Biochemist: This site on a transposase from Zooshikella ganghwensis mixes greasy helical surface with charged side chains and polar loops. How does a small binder cover the first without leaving the rest short of partners?

The target: MINIKQLVNDEQCYQFIRQRRWPDGVSCPHCQSQQVEGNGNHQKQIARKRYRCLACHRGFDDLTLTIFSGHHQPLKVWILCLYLMGLNLSNQQIAQELDINKDDVQKMTSQLRESIWVRLFFNDPKALKYQLVTDFH

The starting 75-residue minibinder: NREEREEIFNALRTLAYIMGKKEIEALIEIFKRRGREKAAEYLRYFLEVVEKYPDDDSEEEAEEEFIENVEELEQ

This is the structural model for those sequences.
Amino acid sequence: MINIKQLVNDEQCYQFIRQRRWPDGVSCPHCQSQQVEGNGNHQKQIARKRYRCLACHRGFDDLTLTIFSGHHQPLKVWILCLYLMGLNLSNQQIAQELDINKDDVQKMTSQLRESIWVRLFFNDPKALKYQLVTDFH
Amino acid sequence: NREEREEIFNALRTLAYIMGKKEIEALIEIFKRRGREKAAEYLRYFLEVVEKYPDDDSEEEAEEEFIENVEELEQ
């Protein structure tokens, strides 16, 4: 039986986050410098890029200083959780669809409702022009 | 209400950045098999309006038609 997590490409999730987070190129979340070089990929989440700031010399990755960092659920699970909330699924239904613990879903949905980052980056329709049109062509 | 329908449309637009048409069609079938018919219908209406209004200039028309389709469903 196919799980909806199989419908989501990790690379596209990280590309989406990078595009929203850094539309003008990657900047250091600690000092805001754009003097940043690539530093490989996360060992376990290979679509998650790592960087080094050449100005302040700190390392960071695609999720540093977001609500998604430090949690055991991958980024695509967080994004799917958000969309299932938008489709009016309950925490129990979300847990069934994502095959994860209902208590974990409760914590995730609470964090997503509270997050200003989610509200600025995922729910601003004027800033998210027409990726679907491109995909249909 | 209208505000809720606008939020659903916006969520579906955001989903389309990480799912293409084939993936959304697969999600519709999964929801139908699970008995989540309302969620499946929102996705179906979304695909219809996006295909009808593919241009950047047509976003407001697509949203309005999506909202009208959902209102007719709820009658």

Structural biologist: Its first helix lies along the target's F16 and Y83, and its second across the target's I4 and L7. All structures and outcomes here are computed estimates, and none has been measured.

Biochemist: Would the I8→T variant be a stronger or weaker candidate than this first parent?

Structural biologist: Neither; it is predicted to be about equivalent. In helix 1, isoleucine only grazes the target's G86, whereas threonine hydrogen-bonds to its backbone. The pose shifts without a net gain, so the parent stays.

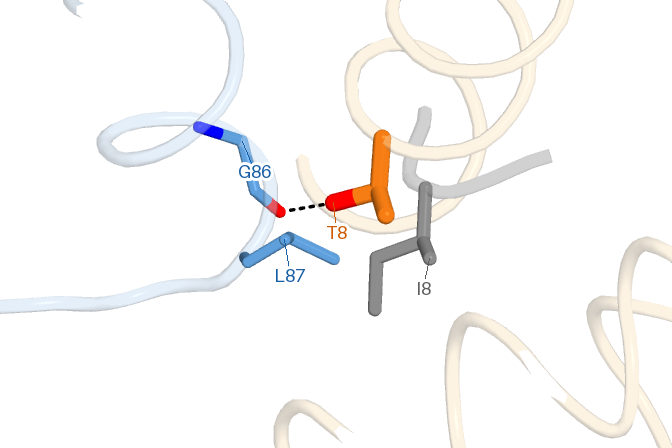
I8→T near the target's G86 and L87, with the old side chain gray, the new one orange and target residues blue. These views use one predicted model apiece and draw its polar contacts as dashes; the text counts only contacts that most of the models share.

Biochemist: Does R13→S push affinity up or down?

Structural biologist: Neither direction, by prediction. This helix 1 arginine rests on the target's P125 and bonds to its backbone, while serine makes no lasting contact. Those interactions look dispensable, but the edit is not kept.

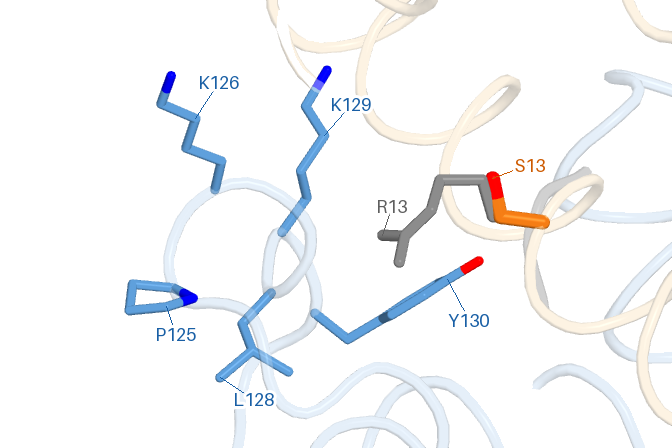
R13→S beside the target's P125, K126 and Y130.

Biochemist: Tell me if E4→R with T14→N compromises binding.

Structural biologist: It doesn't; predicted binding strengthens greatly. Both sit in helix 1. Glutamate had no steady partner, but arginine hydrogen-bonds to the target's N88 and the backbone of M85 and G86. Asparagine keeps threonine's contacts with the target's F16 and Y83, adding hydrogen bonds to R20 and the F121 backbone. Either edit or both could be responsible, and this becomes the parent.

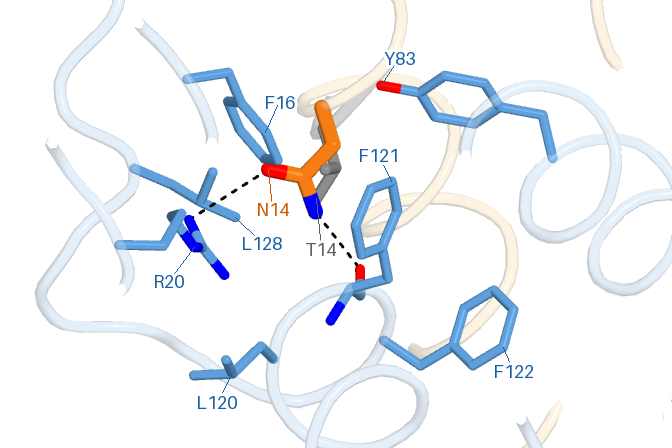
T14→N among the target's F16, R20, Y83 and F121.

Biochemist: Does L15→M cost us anything?

Structural biologist: No, it gains predicted binding. Methionine, in helix 1, still lies against the target's Y83, though leucine's backbone hydrogen bond to it disappears. The binder's I18 picks up the target's I79, so a flexible side chain may let its neighbors settle better. M15 carries forward.

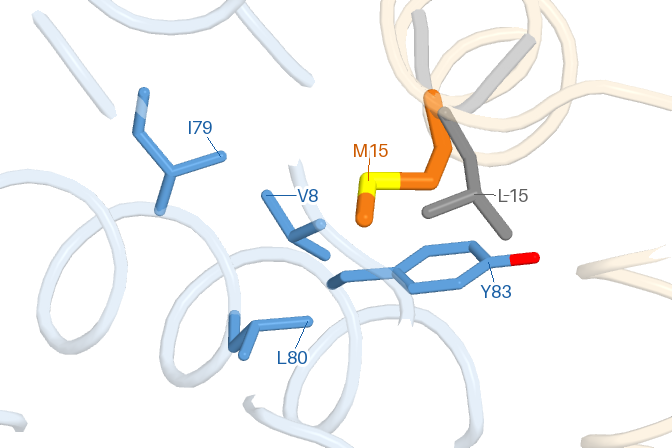
L15→M with the target's I79, L80 and Y83.

Biochemist: Is L27→H with L43→V a stronger or weaker candidate?

Structural biologist: Stronger, the prediction says. In helix 2, leucine touched the target's I4, L7 and Y83. Histidine gives up L7 but hydrogen-bonds to Y83, plausibly suiting a tyrosine that offers both ring and hydroxyl. In helix 3, valine loses leucine's contact with the target's L87 and just brushes Y83. The credit can't be divided, and both edits join the parent.

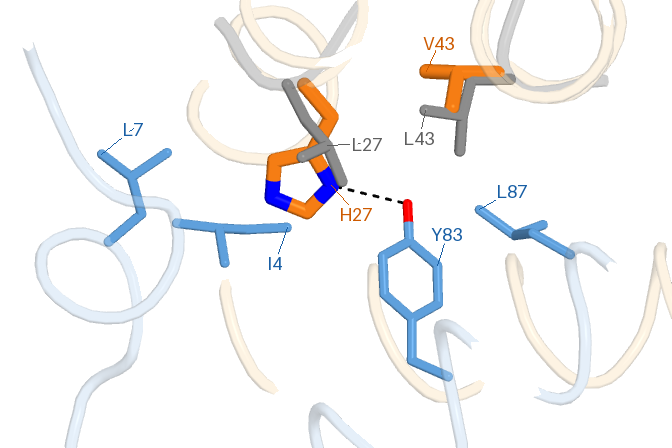
L27→H and L43→V with the target's I4, L7, Y83 and L87.

Biochemist: I'd welcome your opinion on whether L12→W with M19→L moves affinity up or down.

Structural biologist: Sharply down, as modelled. Within helix 1, tryptophan meets the same target residues as leucine did, Y83 and L87, while L19 keeps the target's V8 but loses methionine's reach to L7. The pose shifts, perhaps to accommodate the large ring. Neither edit is kept.

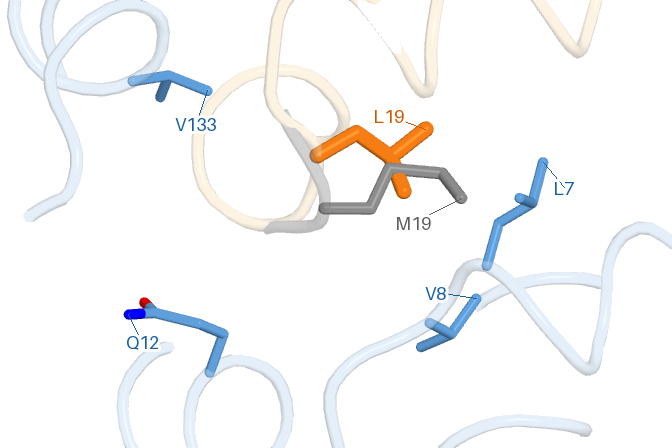
M19→L near the target's L7, V8 and Q12.

Biochemist: Tell me whether N14→V compromises binding.

Structural biologist: Yes, predicted binding suffers. Valine still touches the target's F16 and F121, but its side chain cannot hydrogen-bond, and the links to R20 and the F121 backbone vanish. The pose moves, and the binder's R4 loses bonds too. This spot seems to need polarity, so N14 stays.

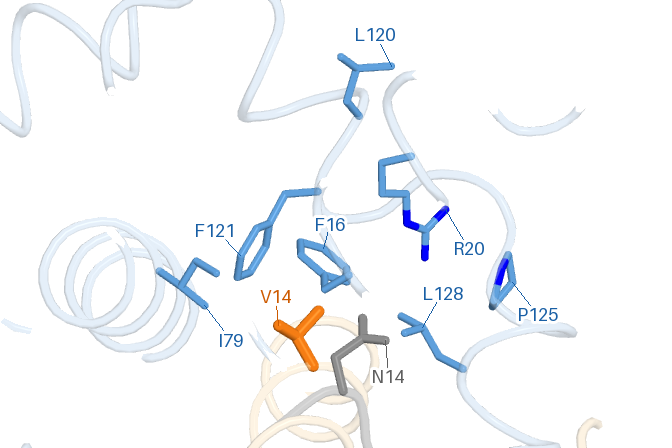
N14→V among the target's F16, R20 and F121.

Biochemist: Is there a cost to N14→R with D56→F?

Structural biologist: Yes, some computed binding is lost. Arginine retains the bond to the target's F121 backbone, but puts positive charge beside R20, where asparagine had a hydrogen bond. Binder loop position 56 makes no steady contact either way. Repulsion is the likelier explanation, and the parent stands.

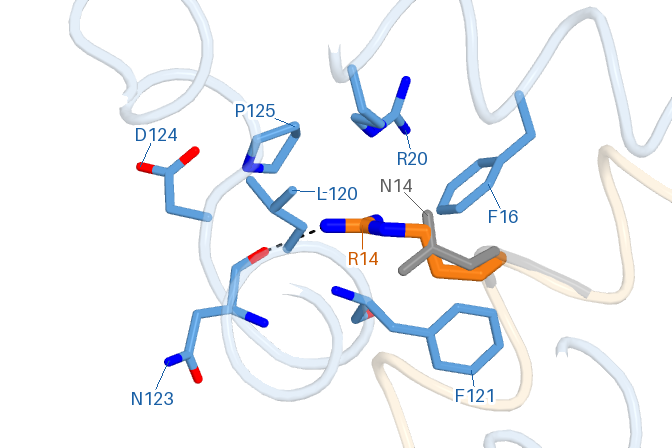
N14→R with the target's R20, F121 and P125.

Biochemist: Would R34→Y with A39→E make a stronger or weaker candidate?

Structural biologist: Much weaker, in the model. In helix 2, tyrosine lies against the target's M1, Q96 and E97, forfeiting arginine's salt bridge to E97 and bond to the Q96 backbone. In helix 3, alanine sat against the target's L87; glutamate meets L89 instead, bringing charge to a greasy surface. Either could hurt, and both are dropped.

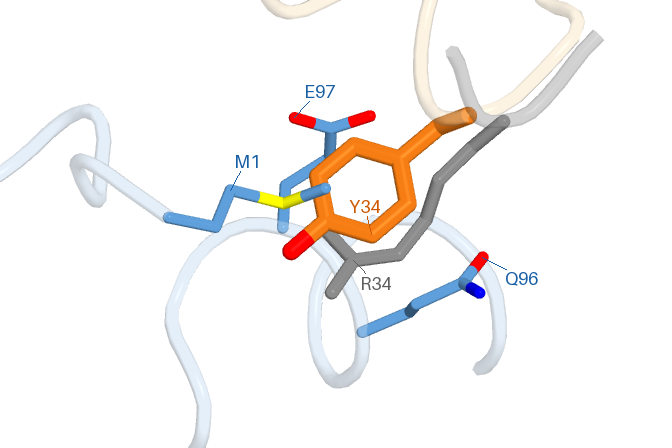
R34→Y beside the target's M1, Q96 and E97.

Biochemist: Which way does R33→K with E59→V push affinity?

Structural biologist: Down, by prediction. Lysine in helix 2 touches the target's M1 just as arginine did, and valine in helix 4 loses only glutamate's faint contact with the target's K126. The binder's R4 and A11 lose packing elsewhere, but the local contacts don't explain why. The parent is unchanged.

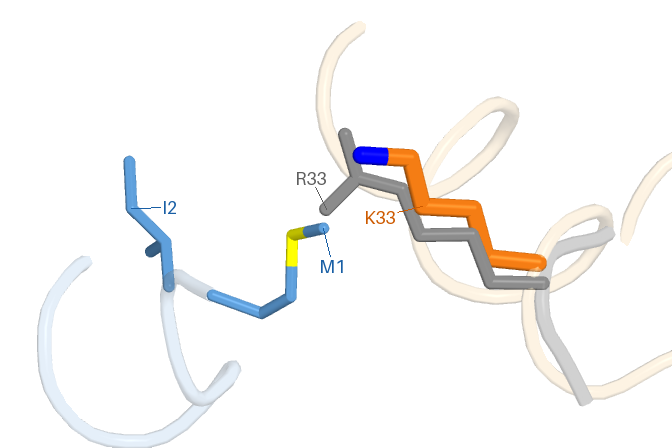
R33→K near the target's M1 and I2.

Biochemist: Tell me if I8→K with I24→M compromises binding.

Structural biologist: No, predicted binding is intact, at about the parent's level. Both isoleucines barely reached the target. Lysine now bonds to the target's G86 backbone and N88, and methionine in helix 2 meets Y83. However, the binder's R4 loses its bonds to the M85 and G86 backbone, so one donor may simply displace another. Neither edit is adopted.

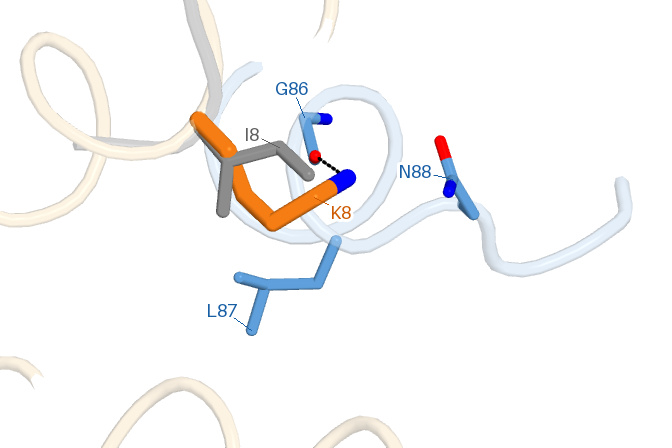
I8→K beside the target's G86, L87 and N88.

Biochemist: Do M15→F and I30→L together cost us anything?

Structural biologist: Yes, modelled binding falls. Phenylalanine keeps methionine's contacts with the target's I79, L80 and Y83 and adds F121, while position 30 in helix 2 touches the target's I4 either way. The binder's L12 comes off Y83, so the rigid ring may crowd its neighbors, though it isn't tested alone. We keep the parent.

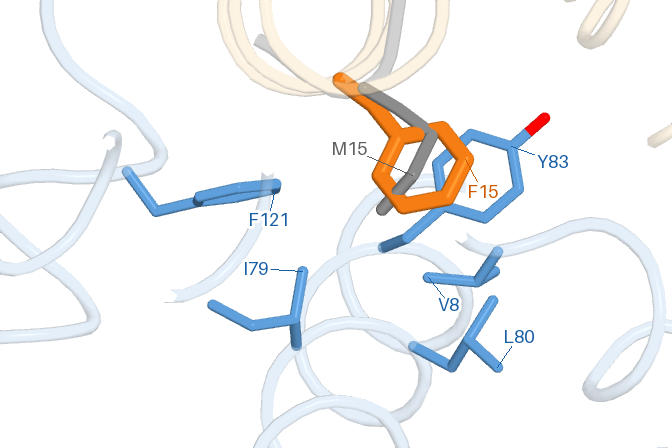
M15→F among the target's I79, L80, Y83 and F121.

Biochemist: Stronger or weaker with F31→V and A39→L?

Structural biologist: Far weaker, as predicted. The helix 2 phenylalanine spans the target's I4, L84 and L87, and valine holds none of them. Leucine touches the target's L87 as alanine did. Uncovering that hydrophobic patch is a plausible cause, although extra bulk at 39 could contribute. Both are set aside.

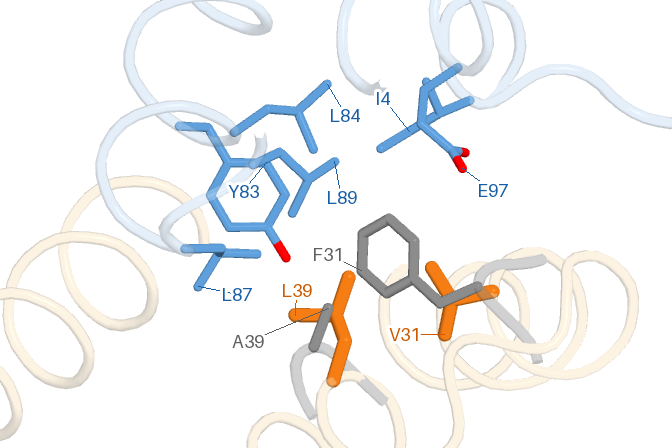
F31→V and A39→L with the target's I4, L84 and L87.

Biochemist: Does E23→Y send affinity up or down?

Structural biologist: Neither way, in the prediction. Glutamate and tyrosine alike only skim the target's L7 from helix 2, so the position seems peripheral. E23 stays.

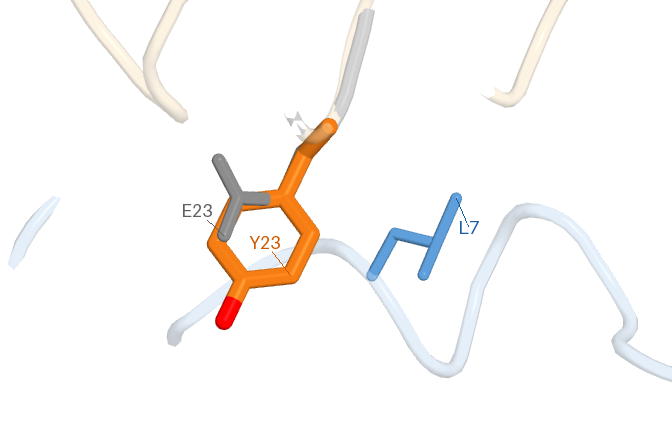
E23→Y near the target's L7.

Biochemist: Tell me whether I18→F with R34→N compromises binding.

Structural biologist: Yes, computed binding weakens. Phenylalanine keeps isoleucine's packing against the target's Q12, C13, F16 and I79 and adds V8, but the backbone hydrogen bond to Q12 goes. Asparagine replaces the salt bridge to the target's E97 with a hydrogen bond. The ring may fit poorly, but the edits aren't separated, and neither is retained.

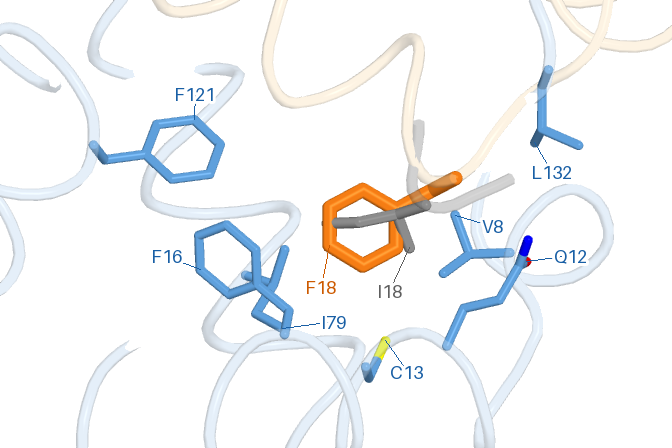
I18→F among the target's V8, Q12, C13, F16 and I79.

Biochemist: Does R34→Y alone cost anything?

Structural biologist: No, predicted binding holds about level. Tyrosine lies on the target's Q96 and E97 without arginine's salt bridge, which therefore looks replaceable. That points to A39→E, alone or in combination, behind the earlier large drop. The parent remains.

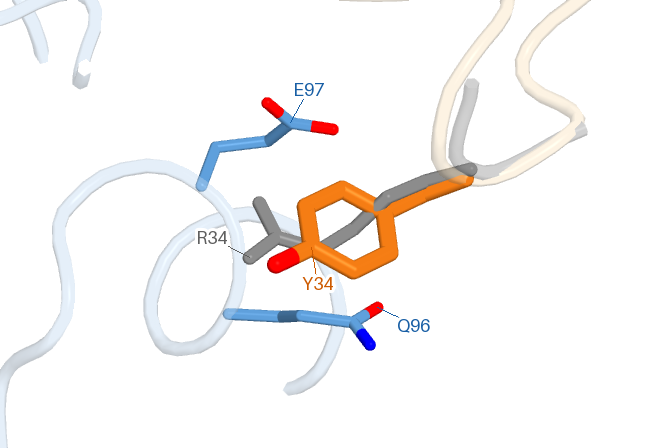
R34→Y beside the target's Q96 and E97.

Biochemist: Which design comes out best overall?

Structural biologist: The one carrying E4→R, T14→N, L15→M, L27→H and L43→V. It is predicted to bind far better than the start, with a confidently modelled interface.

Its sequence: NRERREEIFNALRNMAYIMGKKEIEAHIEIFKRRGREKAAEYVRYFLEVVEKYPDDDSEEEAEEEFIENVEELEQ

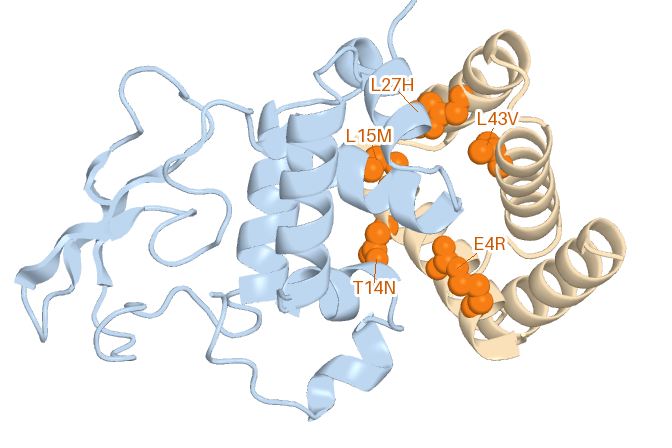
The final complex, with the target pale blue, the binder pale orange and side chains that differ from the start as orange spheres.

Biochemist: So what does this target want from a binder?

Structural biologist: The predictions favor a hydrophobic center with well-placed polar partners. On the binder, that means flexible M15 against the target's I79, L80 and Y83, aliphatic I18 against C13 and F16, and aromatic F31 over I4, L84 and L87. Around them, binder position 14 suits a neutral hydrogen-bonding side chain facing the target's R20, position 4 a long donor reaching M85, G86 and N88, and position 27 a ring that bonds to Y83.

Binder positions 8, 13, 23 and 34 appear to tolerate the single edits tried. The predictions disfavor valine at 14 and, less certainly because the edits came in pairs, positive charge at 14, large rings at 12, 15 or 18, a small residue at 31, and charge or bulk at 39.